# Mutating a nanobody against a molybdopterin-dependent oxidoreductase

The starting design was a 116-residue nanobody directed at a molybdopterin-dependent oxidoreductase from Cytophagaceae, possibly just one domain of it. All structures and outcomes here were computed, and none was tested experimentally.

Target: MHLYKQTKWLLLIFACSLIASNALSQSVSEKQGISVSGEVTKAISLKAADISTLKHIHVKAKDKDGAIHTYSGVPLITILEQAGVSLGSQLKGDNLSNFILINAADGYEVLFSLAEVDPEFTDRTILLADKQDGKPLPTGIGPYRIVIPAEKKHARWIRRVVSIQVLSAKQ

Starting design: EVKLVESGGGLVQPGGSLRLSCAASGSISRFNGIGWYRQTPGKQRDLVADILRNGITNYGDSVKGRFTISRDNTKNTVYLQMNSLKPEDTAVYYCYGYTSDDDEYWGQGTQVTVSS

Structure prediction before any mutation:
Amino acid sequence: MHLYKQTKWLLLIFACSLIASNALSQSVSEKQGISVSGEVTKAISLKAADISTLKHIHVKAKDKDGAIHTYSGVPLITILEQAGVSLGSQLKGDNLSNFILINAADGYEVLFSLAEVDPEFTDRTILLADKQDGKPLPTGIGPYRIVIPAEKKHARWIRRVVSIQVLSAKQ
Amino acid sequence: EVKLVESGGGLVQPGGSLRLSCAASGSISRFNGIGWYRQTPGKQRDLVADILRNGITNYGDSVKGRFTISRDNTKNTVYLQMNSLKPEDTAVYYCYGYTSDDDEYWGQGTQVTVSS
């Protein structure tokens, strides 16, 4: 009977410790970059330093304000390649039912088929932007945003990107 | 077509407190993020605080621990409680919201002056 009382006290302390750890992990995750998971060969967590080492390109695109801006960032396909997603010559057959779900810090989600991000299927660029007109993205928009120069609507120009999940529509 | 109207600005001494309100003419649940920016003459608007659709709050580094953002969805109002005010907090404070279509909405601004 006395041993069980001591055990219950230890379990309560352990449970409180876990709750505190989850809160800290969530805060750090929002500030540290982008995770890629799901139907991948290697789930990855790309911190800001990791993303900065990837090849950046510049694209011009008209924002909703009507102004043309120069965005700098990493093509979305390059991010997916870091996780070993089946793209290019491997994007065929059953893999054509795969898509990505992009999540923002605000809870917004948008999706793209893998074919939409693959230059073997389209000349259109989907960019993970980290700069606008040579400057970091504003705090309310960045650090990462999706930019799609050829898309007429801006609804998929999702702000504050935190994660990418690769999923299959195949049942 | 949503209008944002700020209130609660004014003159206060250093160390004092103010509470700003932003009343929306429509539902604030349509915003992916809503909050405040501030601007001093000759400078760009800086994010003070926002609250996201999922309830996550963000603060500018200079106001963390002193300012608190909150919202009341039934009143379509967002609040900014400003404590321990400093002269550096003197600015025009603008209510700001954005939607999933990347539409942006700005209020007209309310002056906050922190001076002896």

Numbering runs sequentially along each chain rather than following an antibody scheme. The binder's N32 (CDR1), L52 and N54 (CDR2), and Y98 (CDR3) gathered around the target's D106. Acidic CDR3 residues formed salt bridges with the target's K64, R145 and R159, while the binder's D50 paired with target R160 and framework L47 rested against target T139.

Each variant was built from and compared with the best design so far, called the working design. Mutated residues always belong to the binder, and their partners to the target.

## 1. N32H

In CDR1, N32 lay against the target's D106. Histidine here was predicted to weaken binding, and the mutation was dropped. The variant could not be placed reliably on the target, so its contacts are unknown; perhaps the ring needed more room.

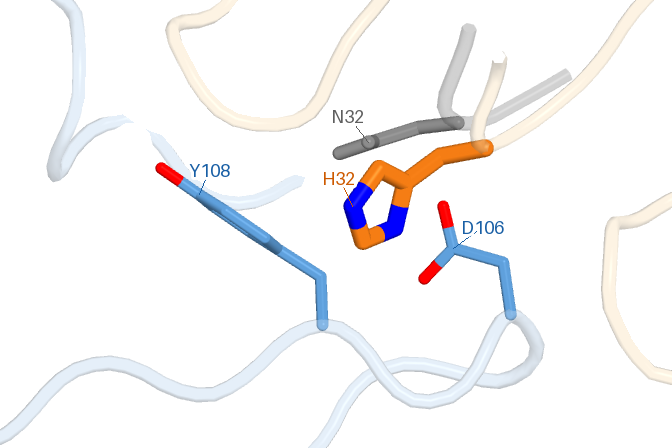
N32H near D106 and Y108, with the old side chain gray, the new one orange and target residues blue. Only one of the repeated predictions is pictured each time, with dashes for its possible hydrogen bonds; the text follows the consensus of the predictions, so the two can differ.

## 2. D103E

D103 in CDR3 formed a salt bridge with the target's K64. Glutamate was inferior by the score and was discarded. No dependable pose emerged. Since the charge was unchanged, side-chain length may have mattered.

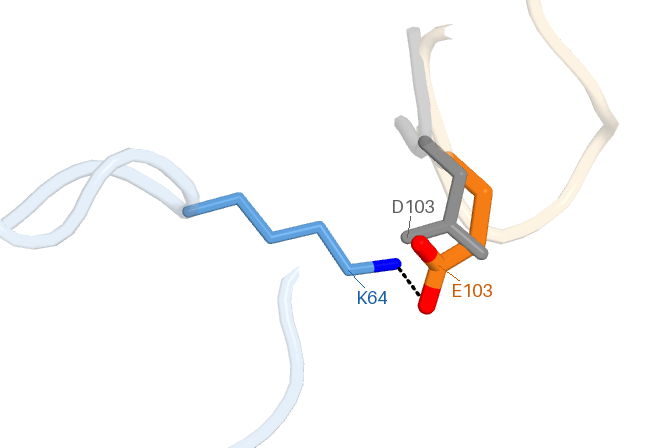
D103E beside target K64.

## 3. L52N and D101E

L52 in CDR2 touched the target's A105 and D106, and the backbone of D101 in CDR3 hydrogen-bonded to K64. The pair of mutations was predicted to impair binding and was not kept. The binder's placement became uncertain, and this variant could not separate the two effects.

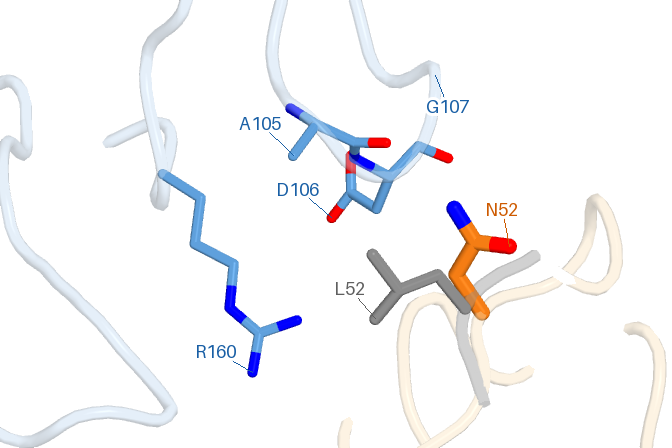
L52N overlaid on the earlier pose, with target A105, D106, G107 and R160.

## 4. D103F

This mutation replaced the aspartate that paired with the target's K64 with an aromatic ring. Binding was predicted to weaken, so D103 stayed. The pose was again unreliable. Phenylalanine cannot form a salt bridge, but given the glutamate result, size may have counted as well as charge.

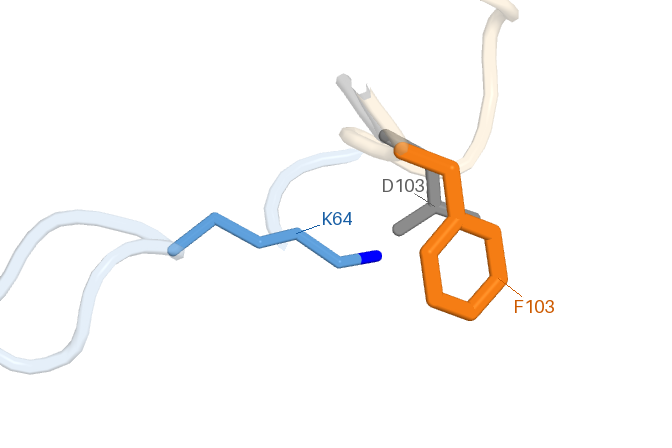
D103F overlaid on the earlier pose, with target K64.

## 5. L52N

Here the leucine against the target's A105 and D106 was changed on its own. The variant was inferior by the score and was set aside. It had no trustworthy pose, suggesting that a polar amide was a poor substitute for nonpolar contact.

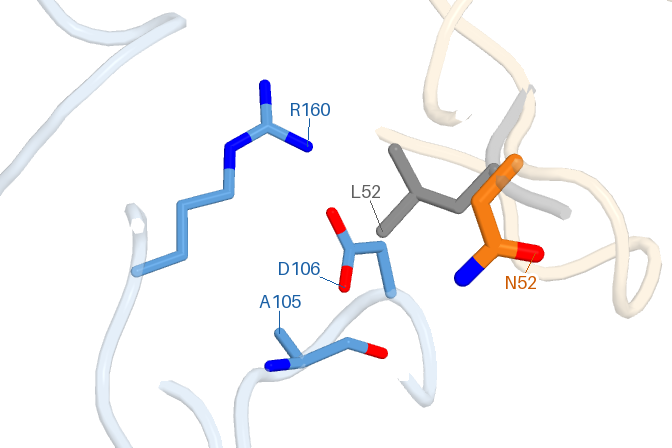
L52N overlaid on the earlier pose, with target A105, D106 and R160.

## 6. Y98F

Y98 in CDR3 hydrogen-bonded to the target's D106 and leaned on R159. Removing its hydroxyl was predicted to impair binding, and tyrosine was retained. The resulting arrangement was uncertain, though losing that hydrogen bond is a plausible cause.

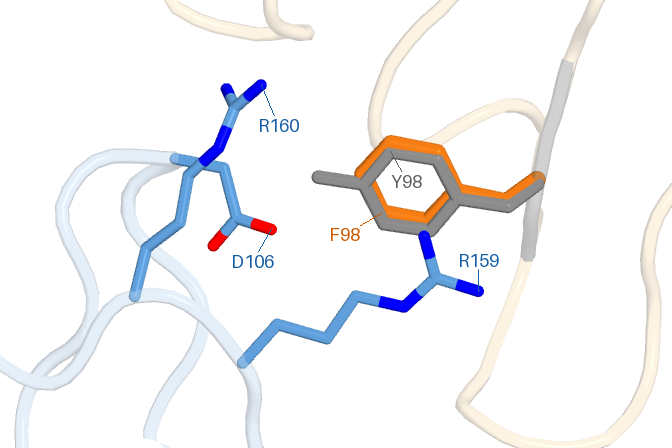
Y98F overlaid on the earlier pose, with target D106, R159 and R160.

## 7. L52F

The leucine touching the target's A105 and D106 now became aromatic. This was predicted to strengthen binding, and the variant became the working design. F52 kept both contacts and also reached R160, although the binder's N54 stopped resting against D106. The broader nonpolar face probably covered this patch better, and aromatic rings often sit well against arginine.

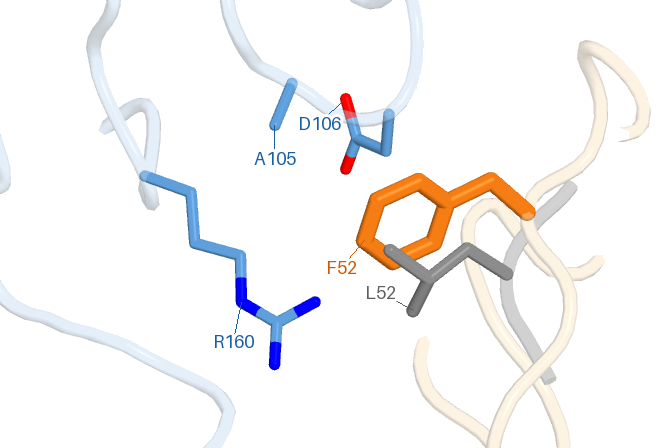
L52F with target A105, D106 and R160.

## 8. S100T

S100 in CDR3 rested against the target's Y108. Threonine was far inferior by the score and was rejected. No reliable pose was found; branching close to the backbone may have crowded the site or disturbed the loop.

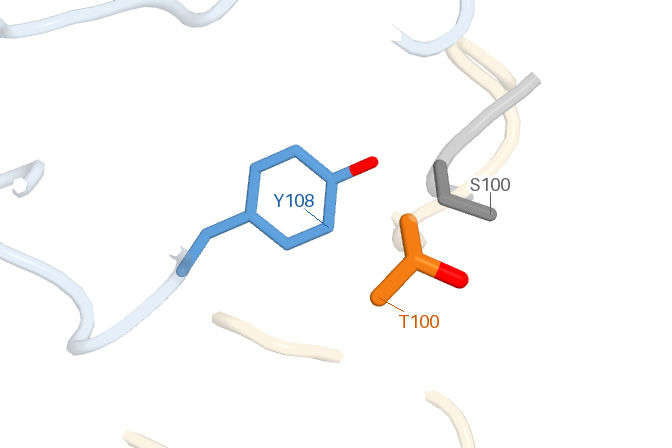
S100T beside target Y108.

## 9. N58Y

N58 in CDR2 only grazed the target's R160. Tyrosine was predicted to improve binding and was carried forward. Y58 lay against E30 and T139 and hydrogen-bonded to E30, so its reach and polar tip probably both helped. Elsewhere, the binder's N54 gained a hydrogen bond to the D106 backbone, while its Y37 lost one to the T139 backbone.

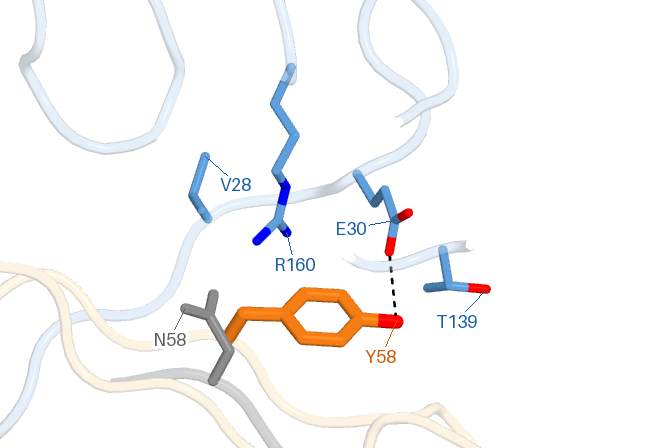
N58Y with target V28, E30, T139 and R160.

## 10. G33A and I56D

G33 in CDR1 had no consistent partner, and I56 in CDR2 brushed the target's A105. Together the mutations were superior by the score, and both joined the working design. A33 lightly touched R160, and D56 rested against V28. The binder's N32 now met D106 and Y108, and its Y59 met S27, while N54 lost its bond to the D106 backbone. A small repositioning may explain the gain, but neither mutation can be credited alone.

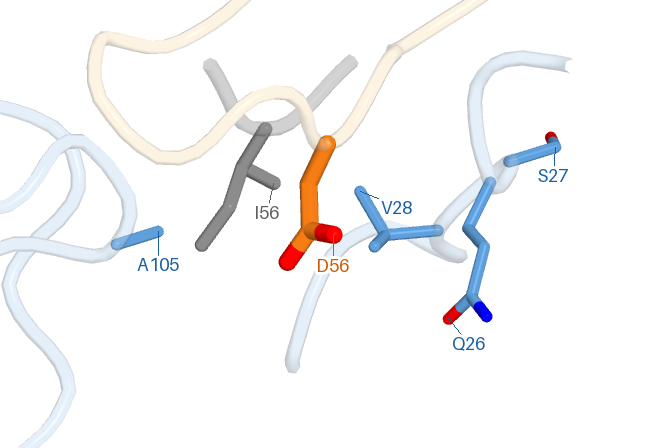
I56D with target Q26, S27, V28 and A105.

## 11. N32H

N32 by now touched both D106 and Y108 of the target. In this setting histidine was predicted to weaken binding greatly, and it was not adopted. The complex could not be modelled with confidence, leaving no contacts to explain the drop.

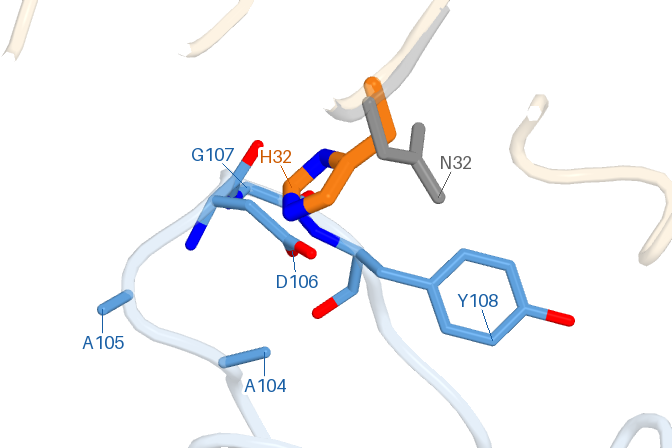
N32H overlaid on the earlier pose, with target A104 through Y108.

## 12. Y96F and Y98L

In CDR3, Y96 hydrogen-bonded to the target's R159, while Y98 hydrogen-bonded to D106 and R160 and lay against D106 and R159. The double mutation was predicted to impair binding, so both tyrosines stayed. F96 had no stable contact, L98 touched only R159, and the binder's N32 and S100 lost Y108. The missing hydroxyls probably contributed, though their shares are unknown.

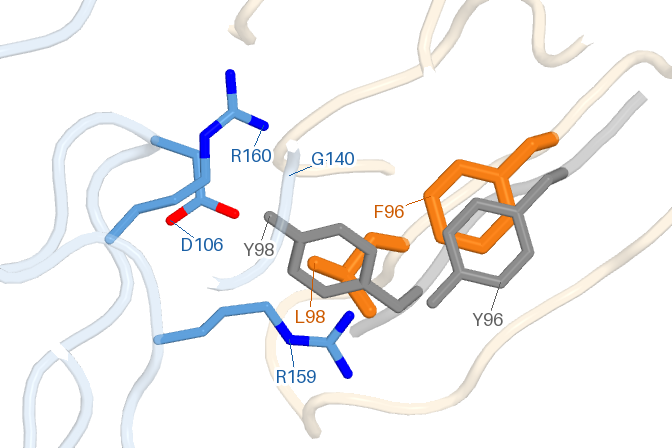
Y96F and Y98L with target D106, G140, R159 and R160.

## 13. T99R

T99 in CDR3 made no lasting contact with the target. Arginine left the score essentially unchanged, and the working design stood. R99 merely skimmed Y108, consistent with a position at the edge of the interface.

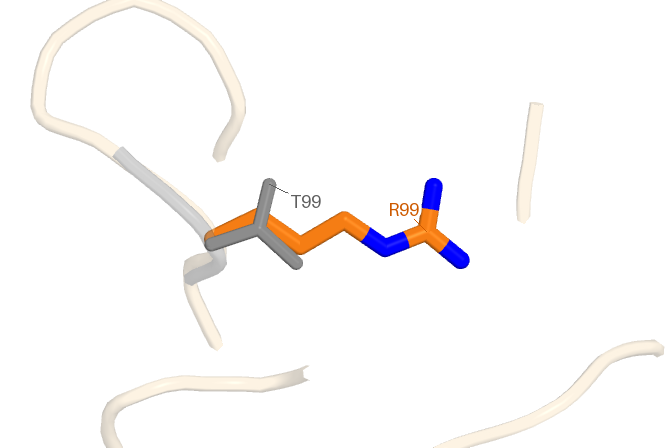
T99R, with no target residue close enough to be drawn.

## 14. N32H, T99R and S100N

N32 touched the target's D106 and Y108, T99 had no regular partner, and S100 touched Y108. This combination was predicted to strengthen binding and became the working design. H32 kept both contacts and added a hydrogen bond to the Y108 backbone. N100 met Y108 and A155, while R99 only grazed Y108. The binder's Y98 lost all contact with D106 and its hydrogen bond to R160.

N32H alone had been unfavorable and T99R neutral, so histidine's value apparently depended on its neighbors. N100 may have helped accommodate it, but S100N was never tried alone.

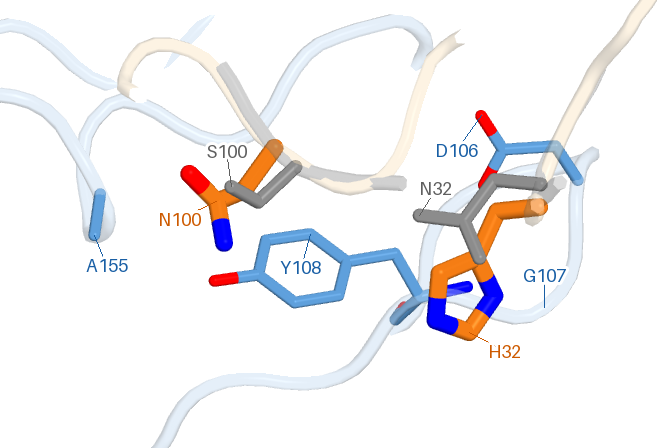
N32H and S100N with target D106, G107, Y108 and A155.

## 15. R53Y and D102E

R53 in CDR2 had no persistent contact. D102 in CDR3 now nestled against the target's K153, H154 and A155, hydrogen-bonding to the backbone of the latter two. The variant was far inferior by the score and was discarded.

Y53 reached D106 and G107, but E102 lost K153 and the bond to A155. The binder's N100 also lost A155 and its E104 sat less closely against K64, although D101 gained a backbone hydrogen bond to K64. The longer acid may have fitted this loop poorly, but R53Y could share responsibility.

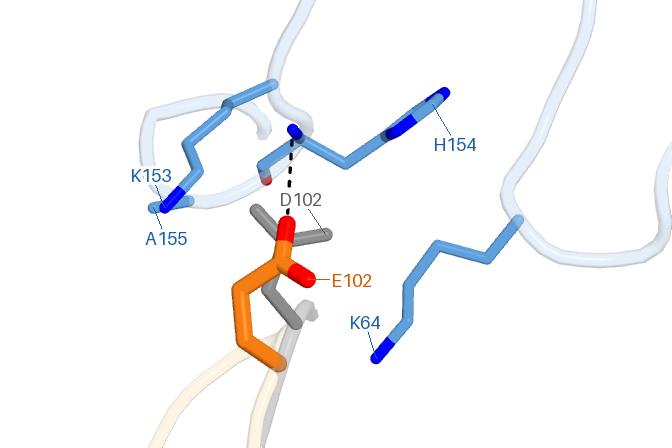
D102E with target K64, K153, H154 and A155.

## 16. N54S

N54 in CDR2 no longer held any steady contact. Serine made no appreciable difference to predicted binding and was not kept. S54 brushed the target's L24, and the binder's D56 gained a hydrogen bond to the Q26 backbone. These peripheral contacts apparently added little.

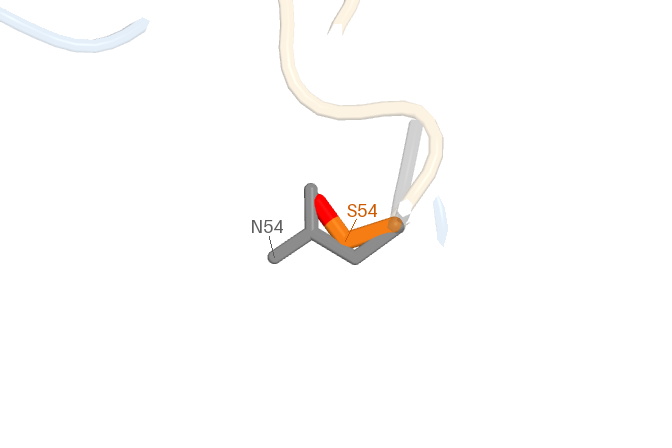
N54S, with no target residue near enough to be drawn.

## 17. H32V and G55F

H32 lay against the target's D106 and Y108 and hydrogen-bonded to the Y108 backbone; G55 in CDR2 had no consistent partner. Binding was predicted to weaken, and neither mutation was retained. V32 touched the same residues without the hydrogen bond, and F55 grazed S25. The binder's D56 gained contacts with Q26 and its Y98 bonded to D106 again, but D102 sat less closely against A155. Losing histidine's bond may have mattered, as may losing glycine's flexibility.

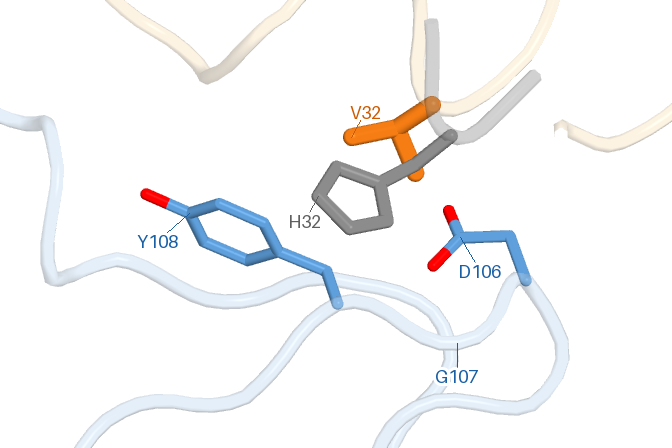
H32V with target D106, G107 and Y108.

## 18. F52W and N100L

F52 covered the target's A105, D106 and R160, while N100 touched Y108 and A155. The pair was predicted to impair binding severely and was rejected. No credible pose remained. Tryptophan may have been too large, or leucine unsuitable at position 100, or both.

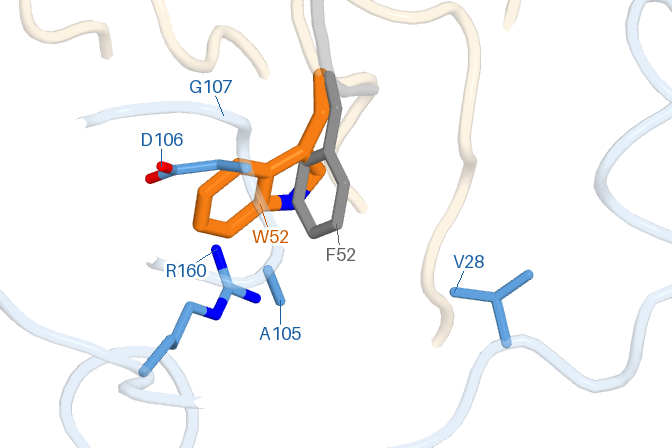
F52W overlaid on the earlier pose, with target V28, A105, D106, G107 and R160.

## The final design

Variant 14 was the best overall, carrying N32H, G33A, L52F, I56D, N58Y, T99R and S100N. It was far superior to the start by the score, and its interface was predicted with confidence.

Final design: EVKLVESGGGLVQPGGSLRLSCAASGSISRFHAIGWYRQTPGKQRDLVADIFRNGDTYYGDSVKGRFTISRDNTKNTVYLQMNSLKPEDTAVYYCYGYRNDDDEYWGQGTQVTVSS

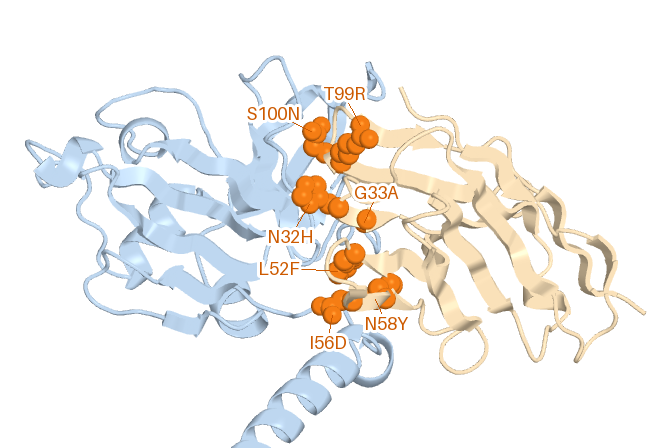
The final complex, with the target pale blue, the binder pale orange and side chains that differ from the start as orange spheres.

## What this target wants

The predictions favor acidic residues facing the target's basic patch. The binder's D101 paired with K64, R145 and R159 despite the nearby negative charge of target D63, E104 paired with K64 and R159, and D50 with R160. The short D102 fitted the target loop from K153 to A155.

They also favor aromatic residues: phenylalanine at binder position 52 against A105, D106 and R160, tyrosine at 58 against E30 and T139, and tyrosines at 96 and 98 beside R159. Near the target's Y108, histidine at 32 was favored only in combination with R99 and N100. The binder's L47 and D56 completed the interface at T139 and V28, while positions 54 and 99 appeared more tolerant.

The predictions argue against asparagine at 52, threonine at 100, removing the hydroxyl of Y98, and glutamate or phenylalanine at 103. Glutamate at 101 or 102, tryptophan at 52 and leucine at 100 also deserve caution, although each was tried only alongside another mutation.